# Notebook: a nanobody against a HigA-family antidote protein

An exposed glutamate, one of three acidic residues along a single helix, gives this site its character, with greasy patches and a proline-rich loop close by. The target is a HigA-family antidote protein from Pseudomonadota, the antitoxin half of a toxin–antitoxin pair. The binder is a nanobody. Structures and binding effects here are all computed; plausible as they may be, none has been measured.

Target: MAILREALNGMNFDDVALAGELPPVTPGEVLREEFLAPLHMSARALARDINVPPNRITDILNGDRGITAQTALKLAGRFGTSALFWMNLQVAYDLAMAEHEITHAA

Starting binder: QVQLQESGGGLVQPGGSLRLSCAASGDVRSILLMGWYRQSPGKQRELVATILSDGDTDHVYSVKGRFTISRENAKNAWYLQMNSLKPEDTGVYYCHAFLRSRESSWGQGTQVTVSS

Predicted complex (target, then binder):
């Protein structure tokens, strides 16, 4: 059974060999590289600003915790994005991980 | 690795429009996410809009309804259509790419000035 690349709308894996040695990008990596780093914001400052324990932010950044709807709403409030932006990142990651597991289950 | 070049900035009156372009070269198929950022003199850089490789877009509240990020795959180009411009939109606008390799790249910036 072949898995169609186009069915994975959140994470585009045009070439498994190009991305095959790296795990899919986590929502936490997007948070770090597209939000915290460009805005010169620390994980601790973010945690304070959205009133969550600092380890929740660091766990997300390290890929140890996903983004829940409640966290997505808080991030949206802080950065001015939609909450759906964060949920779509999480869904795209979950689908990419599932495809990766299916591709390598044989 | 990708290289990014912004263009389309300029001087406009309040209420005017501009379209910024970000042309990408190199390993463009590795781009997971492209963002537009802006920076006014003496202020910190701020996010304006993002677009994922699947086409999903998001705009910060302050520009929602006025700015639209888009992509033209045939030209490896990304755009920021800016309508109803206000003096507070003045700044240098940068495109930024985050790649699946975890590398990132910035363009050089293009100046947008909105003044009466």
């Amino acid at each position: 059974m072949a898995i169609l690349r186009e069915a994975l709308n959140g994470m585009n894996f045009d070439d498994v060999a190009l991305a095959g040695e790296l795990p899919p990008v986590t929502p936490g990596e997007v948070l770090r590289e597209e939000f915290l780093a460009p805005l010169h914001m620390s994980a601790r400052a973010l945690a304070r600003d959205i009133n969550v324990p600092p380890n929740r932010i660091t766990d997300i950044l390290n890929g140890d915790r996903g983004i829940t709807a409640q966290t997505a709403l808080k991030l949206a409030g802080r950065f001015g994005t939609s909450a759906l932006f964060w949920m779509n990142l999480q869904v795209a990651y979950d689908l990419a991980m599932a495809e990766h597991e299916i591709t390598h289950a044989a | 690795q990708v290289q990014l070049q912004e263009s389309g900035g300029g001087l406009v009156q309040p209420g005017g429009s501009l379209r910024l372009s970000c042309a990408a070269s190199g390993d463009v198929r590795s781009i997971l996410l492209m963002g537009w950022y802006r920076q006014s003199p003496g202020k910190q850089r701020e996010l304006v809009a993002t677009i994922l490789s699947d086409g999903d877009t998001d705009h910060v509240y302050s520009v929602k309804g006025r700015f639209t990020i888009s992509r033209e795959n045939a030209k490896n180009a990304w755009y920021l259509q800016m309508n109803s411009l206000k003096p507070e939109d003045t700044g240098v606008y940068y495109c930024h790419a985050f790649l699946r390799s975890r590398e990132s790249s910035w363009g050089q910036g293009t100046q947008v000035t909105v003044s009466s």

Numbering runs sequentially along each chain. The central glutamate is target E34, with E29 and E33 beside it. In the starting model, binder L33 (CDR1) and F98 (CDR3) packed against this helix, and H96 (CDR3) hydrogen-bonded to E34. R102 (CDR3) formed a salt bridge with E29 and reached the backbone of P23 and P24. D58 (CDR2) hydrogen-bonded to S82. Each step below was tried on the incumbent, the best design so far.

## 1. L32E and D56M

It is the pair L32E (CDR1) and D56M (CDR2) whose consequences for binding are reported here: predicted binding improved over the starting design, and both substitutions were carried forward. L32 had packed on target V25, and E32 kept that contact. D56 had made only a glancing approach to N88, whereas M56 packed on F85 and N88. Replacing a charge with a flexible, greasy side chain probably suited F85, though the pair was not separated.

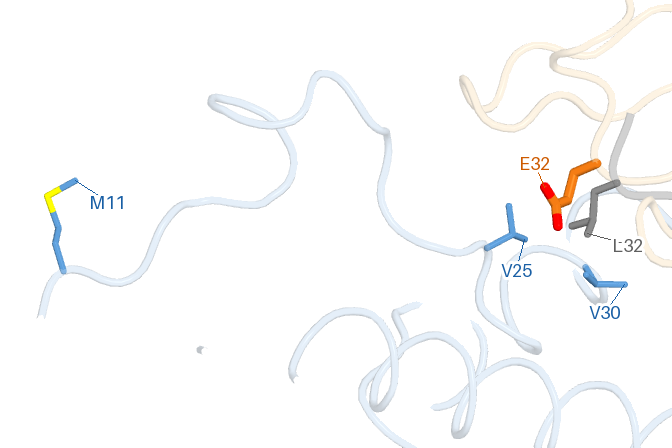
Close-up of L32E, with the old side chain in gray, the new one in orange and target residues M11, V25 and V30 in blue. Each close-up shows one of several predicted models, with close polar atoms joined by dashes; only those that persist from model to model count as bonds in the text.

## 2. M34Q, H96R, R102Y and S104L

With M34Q (CDR1) and H96R, R102Y and S104L (all CDR3), the binder was predicted to bind the target much less tightly, and the incumbent stayed. The model no longer placed the binder reliably, so no new contacts can be read. At stake were H96's hydrogen bond to E34 and R102's salt bridge with E29. Tyrosine carries no positive charge to answer E29, a likely part of the cost, but four substitutions moved together.

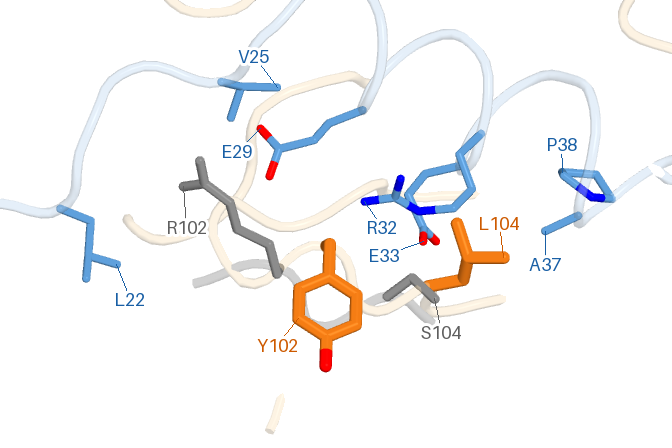
Close-up of R102Y and S104L laid onto the earlier design's pose, with target residues L22, V25, E29, R32, E33, A37 and P38.

## 3. D58T and F98M

Under D58T (CDR2) and F98M (CDR3), the interface with the target was predicted to become much weaker, and the incumbent stayed. D58 had packed on T81 and F85 and hydrogen-bonded to both the side chain and backbone of S82; T58 kept only F85. M98 held V25 and E33 but lost F98's contact with E29. L52 picked up F85. The loss of the acid's hydrogen bonds probably mattered, although the share owed to F98M is unknown.

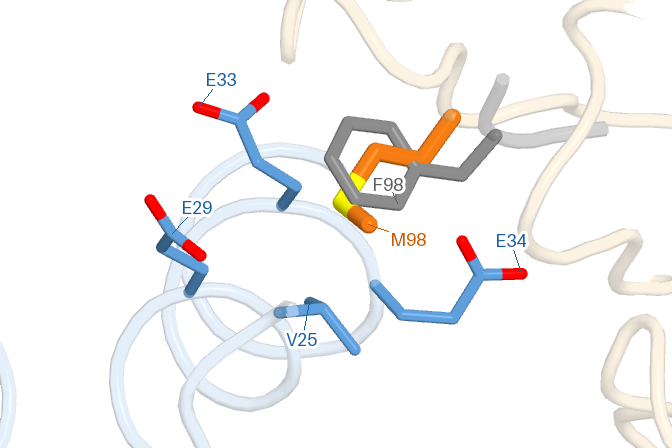
Close-up of F98M, with target residues V25, E29, E33 and E34.

## 4. L33K, D58S, H96Y and F98N

Computed L33K (CDR1), D58S (CDR2), H96Y and F98N (both CDR3) vs. the incumbent; predicted outcome strongly negative for binding, so nothing was carried forward. No trustworthy placement emerged. The incumbent had L33 on V30 and E34, and F98 on V25, E29 and E33. Lysine and asparagine are poor substitutes for greasy side chains beside the two valines, which may have contributed, but the four changes cannot be ranked.

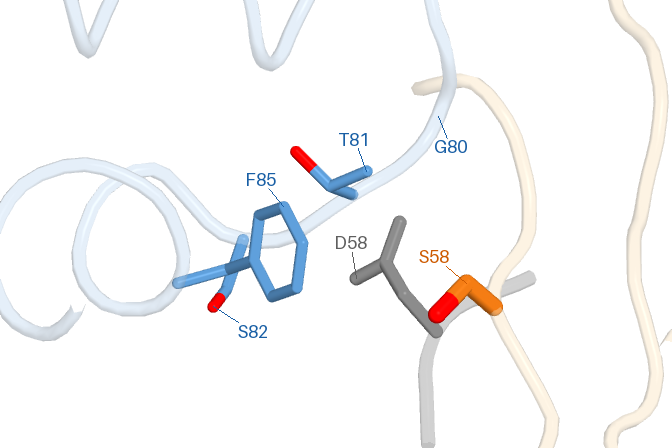
Close-up of D58S, with target residues G80, T81, S82 and F85.

## 5. M56N and F98I

Entry for the variant with M56N (CDR2) and F98I (CDR3). Verdict: a binder predicted to be plainly impaired, and the incumbent stayed. M56 had packed on F85 and N88; N56 only grazed N88. I98 kept V25 and E33 and exchanged E29 for E34. Elsewhere E32 gained a hydrogen bond to the backbone of V25, Q44 packed on L39 and R100 packed on P23. Those gains did not rescue the pair, perhaps because polar asparagine gave F85 nothing greasy to pack against.

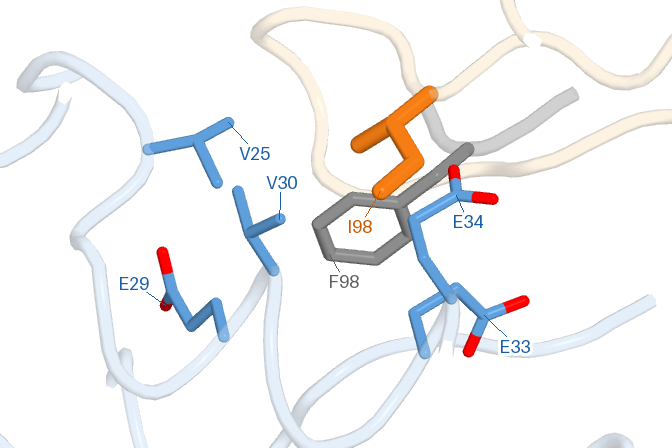
Close-up of F98I, with target residues V25, E29, V30, E33 and E34.

## 6. H59S, F98Y, R100W and S104R

It is H59S (CDR2) with F98Y, R100W and S104R (all CDR3) whose consequences for binding are reported here: predicted binding worsened greatly, and the incumbent stayed. New contacts were plentiful. Y98 hydrogen-bonded to E29, R104 formed a salt bridge with E33, and W100 packed on L8, F13, V16 and L22. Yet the pose shifted, and R100's hydrogen bonds to the backbone of L22 and P23 disappeared, as did R102's to P23 and P24 and H96's to E34. The new contacts probably did not repay those losses; S59 changed little.

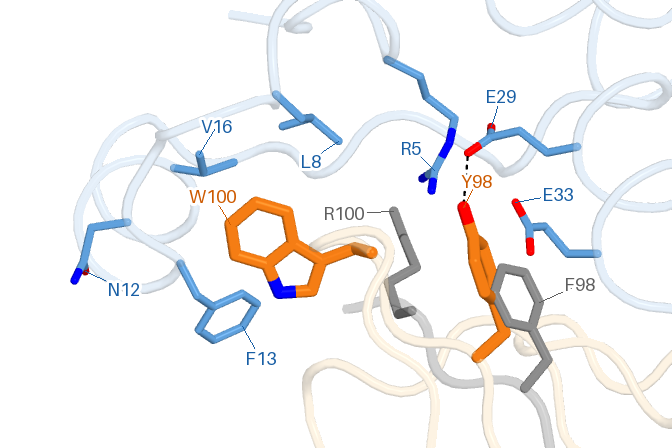
Close-up of R100W and F98Y, with target residues R5, L8, N12, F13, V16, E29 and E33.

## 7. E32G, L52V, R100E and S104N

With E32G (CDR1), L52V (CDR2), R100E and S104N (both CDR3), the binder was predicted to bind the target much less tightly, and the incumbent stayed. G32 hardly met V25. V52 kept L89 and added V30, while N104 gained a hydrogen bond to E33. E100 still packed on L22 but lost the arginine's hydrogen bonds to the backbone of L22 and P23. Reversing that charge is a plausible cost, though not an isolated one.

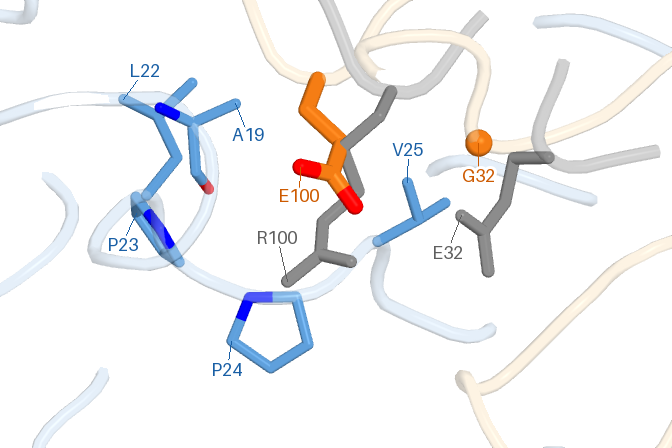
Close-up of R100E and E32G, with target residues A19, L22, P23, P24 and V25.

## 8. L33Q, G35D, R100G and S104G

Under L33Q and G35D (CDR1) with R100G and S104G (CDR3), the interface with the target was predicted to become much weaker, and the incumbent stayed. The model gave no dependable pose. G35 sits close to E34, so an aspartate there would bring two negative charges together, a possible source of repulsion. Q33 also replaced the greasy contact with V30, and G100 had no side chain with which to reach L22 or P23. Their separate effects remain unknown.

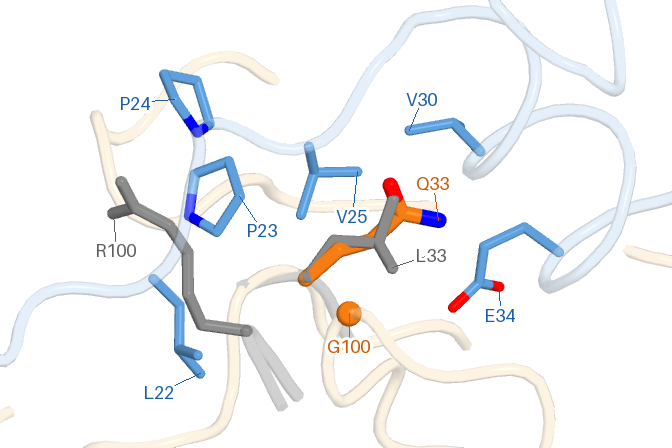
Close-up of L33Q and R100G laid onto the earlier design's pose, with target residues L22, P23, P24, V25, V30 and E34.

## 9. G35R, D58P, R100K and S101A

Computed G35R (CDR1), D58P (CDR2), R100K and S101A (both CDR3) vs. the incumbent; predicted outcome strongly negative for binding, and the incumbent stayed. Again the placement was too uncertain to interpret. D58 had supplied two hydrogen bonds to S82, and proline's side chain can supply none, a likely loss. R100K kept the positive charge, so charge at that position alone was not enough to save the group.

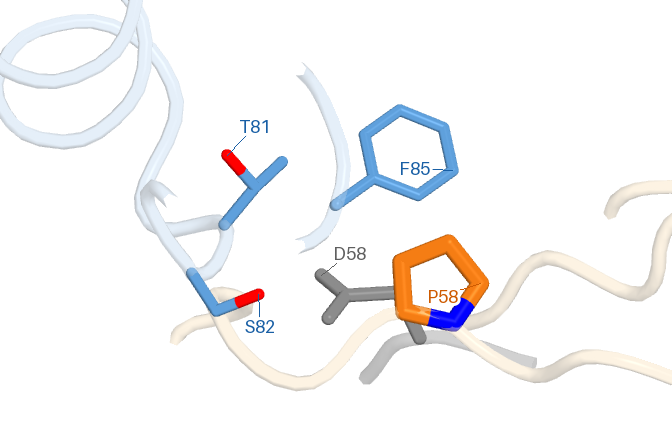
Close-up of D58P laid onto the earlier design's pose, with target residues T81, S82 and F85.

## 10. M34I, D54N, D58E and S104N

Entry for the variant with M34I (CDR1), D54N and D58E (both CDR2) and S104N (CDR3). Verdict: a binder predicted to be greatly improved, and all four substitutions were carried forward. E58 kept every contact of D58: T81, F85 and both hydrogen bonds to S82. N104 hydrogen-bonded to E33, which S104 had merely approached. T50 gained packing and a hydrogen bond at E34, while Y37 lost one hydrogen bond there and L52 left L89. I34 and N54 made only marginal contact. The new polar link to E33 may have helped, but the gain belongs to the group.

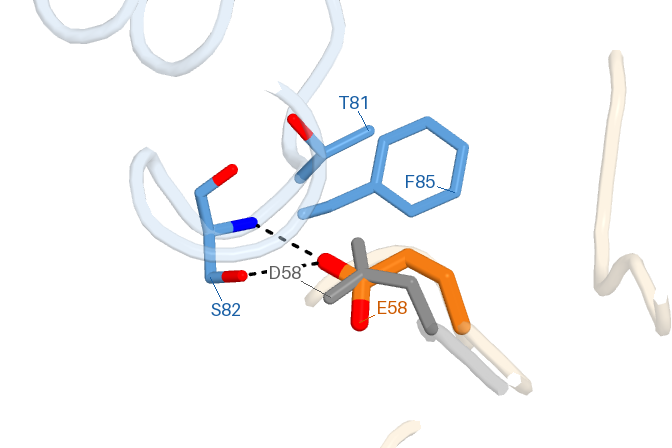
Close-up of D58E, with target residues T81, S82 and F85.

## 11. L33Y, M56E, F98L and N104G

It is L33Y (CDR1), M56E (CDR2), F98L and N104G (both CDR3) whose consequences for binding are reported here: predicted binding worsened greatly, and the incumbent stayed. Y33 packed on V25, V30 and L89, and L98 on V30, E33 and E34. Against that, E56 lost F85 and L89, G104 lost the hydrogen bond to E33, and T50 let go of E34. Putting a charge where methionine had met greasy residues probably hurt, alongside the other changes.

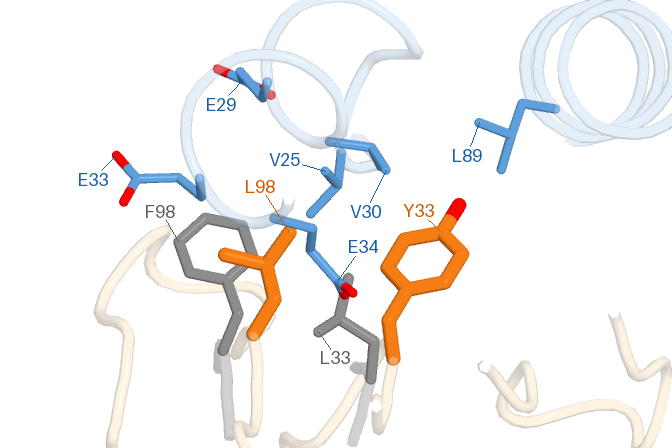
Close-up of F98L and L33Y, with target residues V25, E29, V30, E33, E34 and L89.

## 12. E32M and T50K

With E32M (CDR1) and T50K (CDR2), the binder was predicted to bind the target much less tightly, and the incumbent stayed. T50 had hydrogen-bonded to E34 and packed on E34 and F85. Lysine's charge might look suited to E34, but it is much larger than threonine and may have crowded this close contact. With no reliable pose, that remains a guess, and E32M could share the blame.

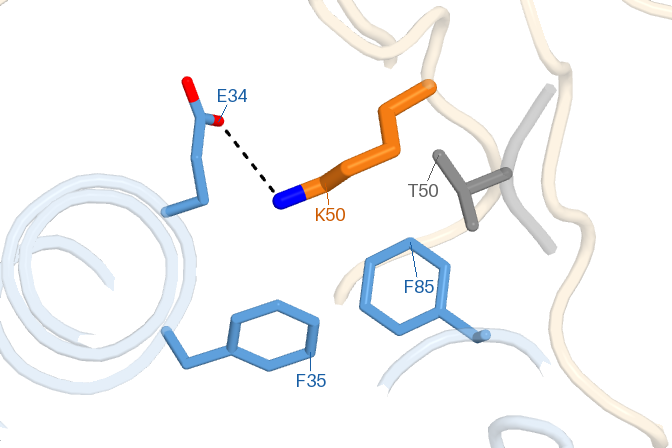
Close-up of T50K, with target residues E34, F35 and F85.

## 13. T50H and F98K

Under T50H (CDR2) and F98K (CDR3), the interface with the target was predicted to become much weaker, and the incumbent stayed. The binder could not be placed with confidence. F98 had packed on V25 and E33; lysine could answer the acid but is a poor match for the valine, a plausible cost. T50H also put a bulkier side chain beside E34 and F85, so the two effects stay entangled.

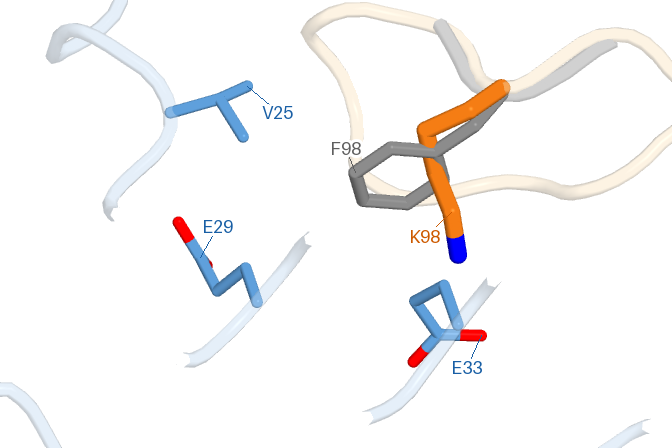
Close-up of F98K laid onto the earlier design's pose, with target residues V25, E29 and E33.

## 14. L33F and R102F

Computed L33F (CDR1) and R102F (CDR3) vs. the incumbent; predicted outcome strongly negative for binding, and the incumbent stayed. F33 kept V30 and E34 and added E33. F102 packed on E29 but lost the salt bridge with it, the hydrogen bonds to the backbone of P23 and P24, and the contact with V25. An uncharged ring cannot replace arginine's charge pairing, the likeliest reason visible in the contacts.

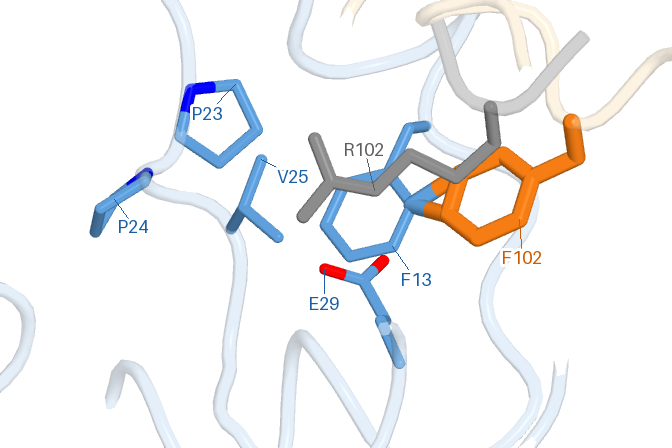
Close-up of R102F, with target residues F13, P23, P24, V25 and E29.

## 15. L33R and N104Y

Entry for the variant with L33R (CDR1) and N104Y (CDR3). Verdict: a binder predicted to be severely impaired, and the incumbent stayed. R33 formed salt bridges with both E33 and E34. However, the pose shifted, the packing on V30 went, Y104 lost the hydrogen bond to E33, and E32 and T50 lost their packing on V25 and E34. Charge pairing at position 33 apparently did not make up for the disturbed fit.

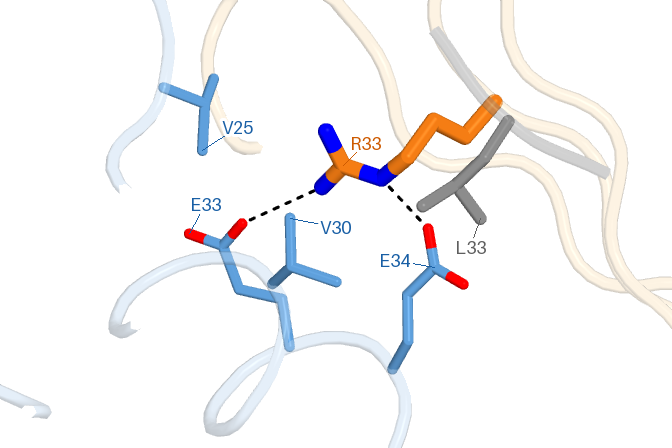
Close-up of L33R, with target residues V25, V30, E33 and E34.

## 16. E58Q and H96A

It is E58Q (CDR2) and H96A (CDR3) whose consequences for binding are reported here: predicted binding worsened greatly, and the incumbent stayed. Q58 still packed on T81 and F85 and hydrogen-bonded to the side chain of S82, but lost the bond to its backbone. A96 gave up H96's light contact with E33 and E34. The pose also shifted, costing R102 its hydrogen bonds to P23 and P24. Losing the acid's negative charge may have contributed.

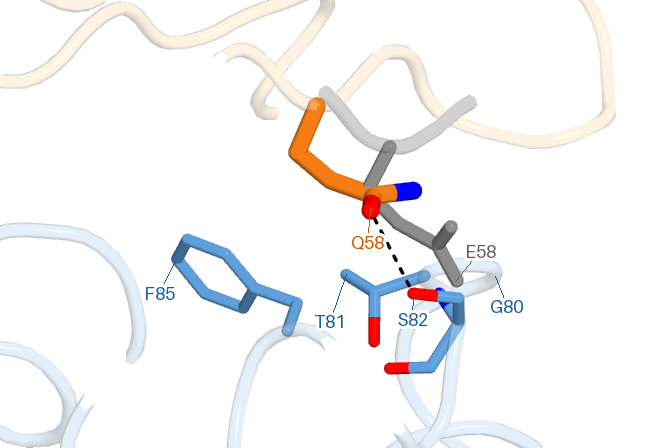
Close-up of E58Q, with target residues G80, T81, S82 and F85.

## 17. R100V and S101T

With R100V and S101T (both CDR3), the binder was predicted to bind the target about as tightly as before, and the incumbent stayed. V100 lost the hydrogen bonds to the backbone of L22 and P23 but still packed on L22, where T101 now packed too. The added greasy contact may have offset the lost polar ones.

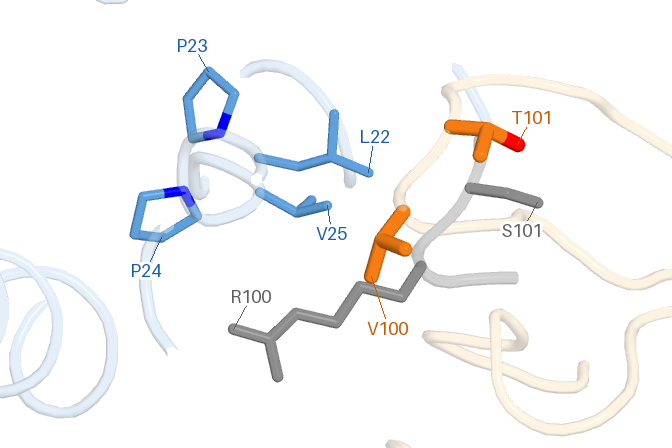
Close-up of R100V and S101T, with target residues L22, P23, P24 and V25.

## 18. L33I and F98L

Under L33I (CDR1) and F98L (CDR3), the interface with the target was predicted to become plainly weaker, and the incumbent stayed. I33 kept both V30 and E34. L98 held E33 but lost V25, and T50 lost its packing on E34, while R102 gained packing on E29. Leucine's smaller, non-aromatic side chain may fill the space beside V25 less well, though L33I was never tested alone.

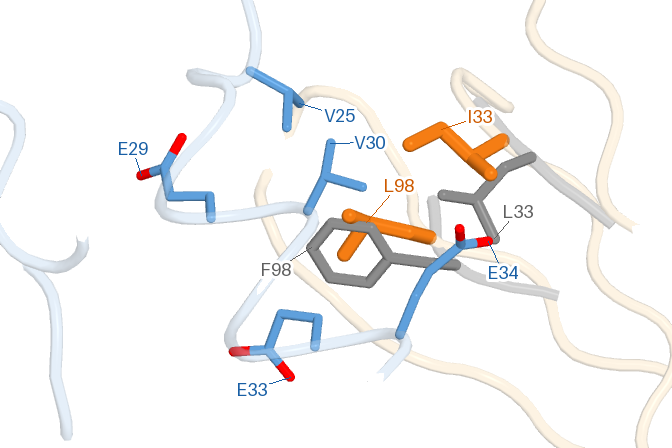
Close-up of F98L and L33I, with target residues V25, E29, V30, E33 and E34.

## The design that stood at the end

The overall best was the design from step 10, predicted to bind far better than the start. It carries L32E, M34I, D54N, D56M, D58E and S104N.

Final binder: QVQLQESGGGLVQPGGSLRLSCAASGDVRSIELIGWYRQSPGKQRELVATILSNGMTEHVYSVKGRFTISRENAKNAWYLQMNSLKPEDTGVYYCHAFLRSRENSWGQGTQVTVSS

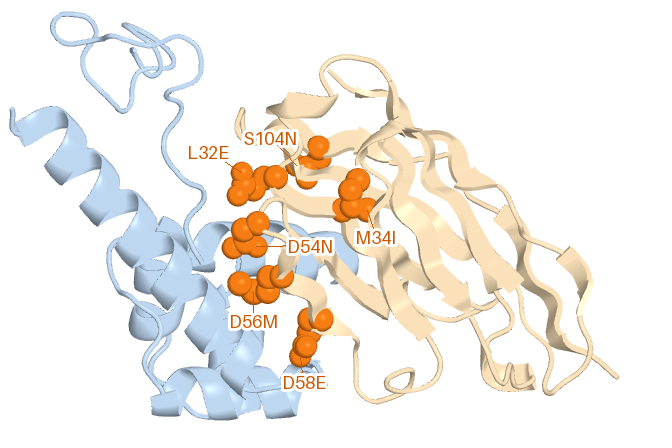
The whole final complex, with the target in pale blue, the binder in pale orange and the side chains that differ from the start as orange spheres.

## What this target wants from a binder

The predictions favor matching each part of the site with its own chemistry. Beside the acidic helix, they favor leucine at 33 and phenylalanine at 98: every replacement tried at either position came in a losing set, even those that gained contacts with the glutamates. Arginine at 102 suits E29 and the P23–P24 backbone, and both aromatic replacements there accompanied large losses.

At 58, the predictions favor an acid that can hold S82; threonine, serine, proline and glutamine all appeared in weaker variants. Methionine at 56 suits F85, whereas asparagine and glutamate there did not prosper. Small, polar threonine at 50 looks preferable to lysine or histidine. Asparagine at 104 can reach E33, but it appeared in both a losing set and the best design, so it is no guarantee. Position 100 seems more forgiving, since valine held level when paired with S101T.

What to avoid, on these predictions, is giving up a greasy contact or an established hydrogen bond merely to add charge near the glutamates. Because every step combined substitutions, these remain preferences for whole sets, not proven effects of single residues.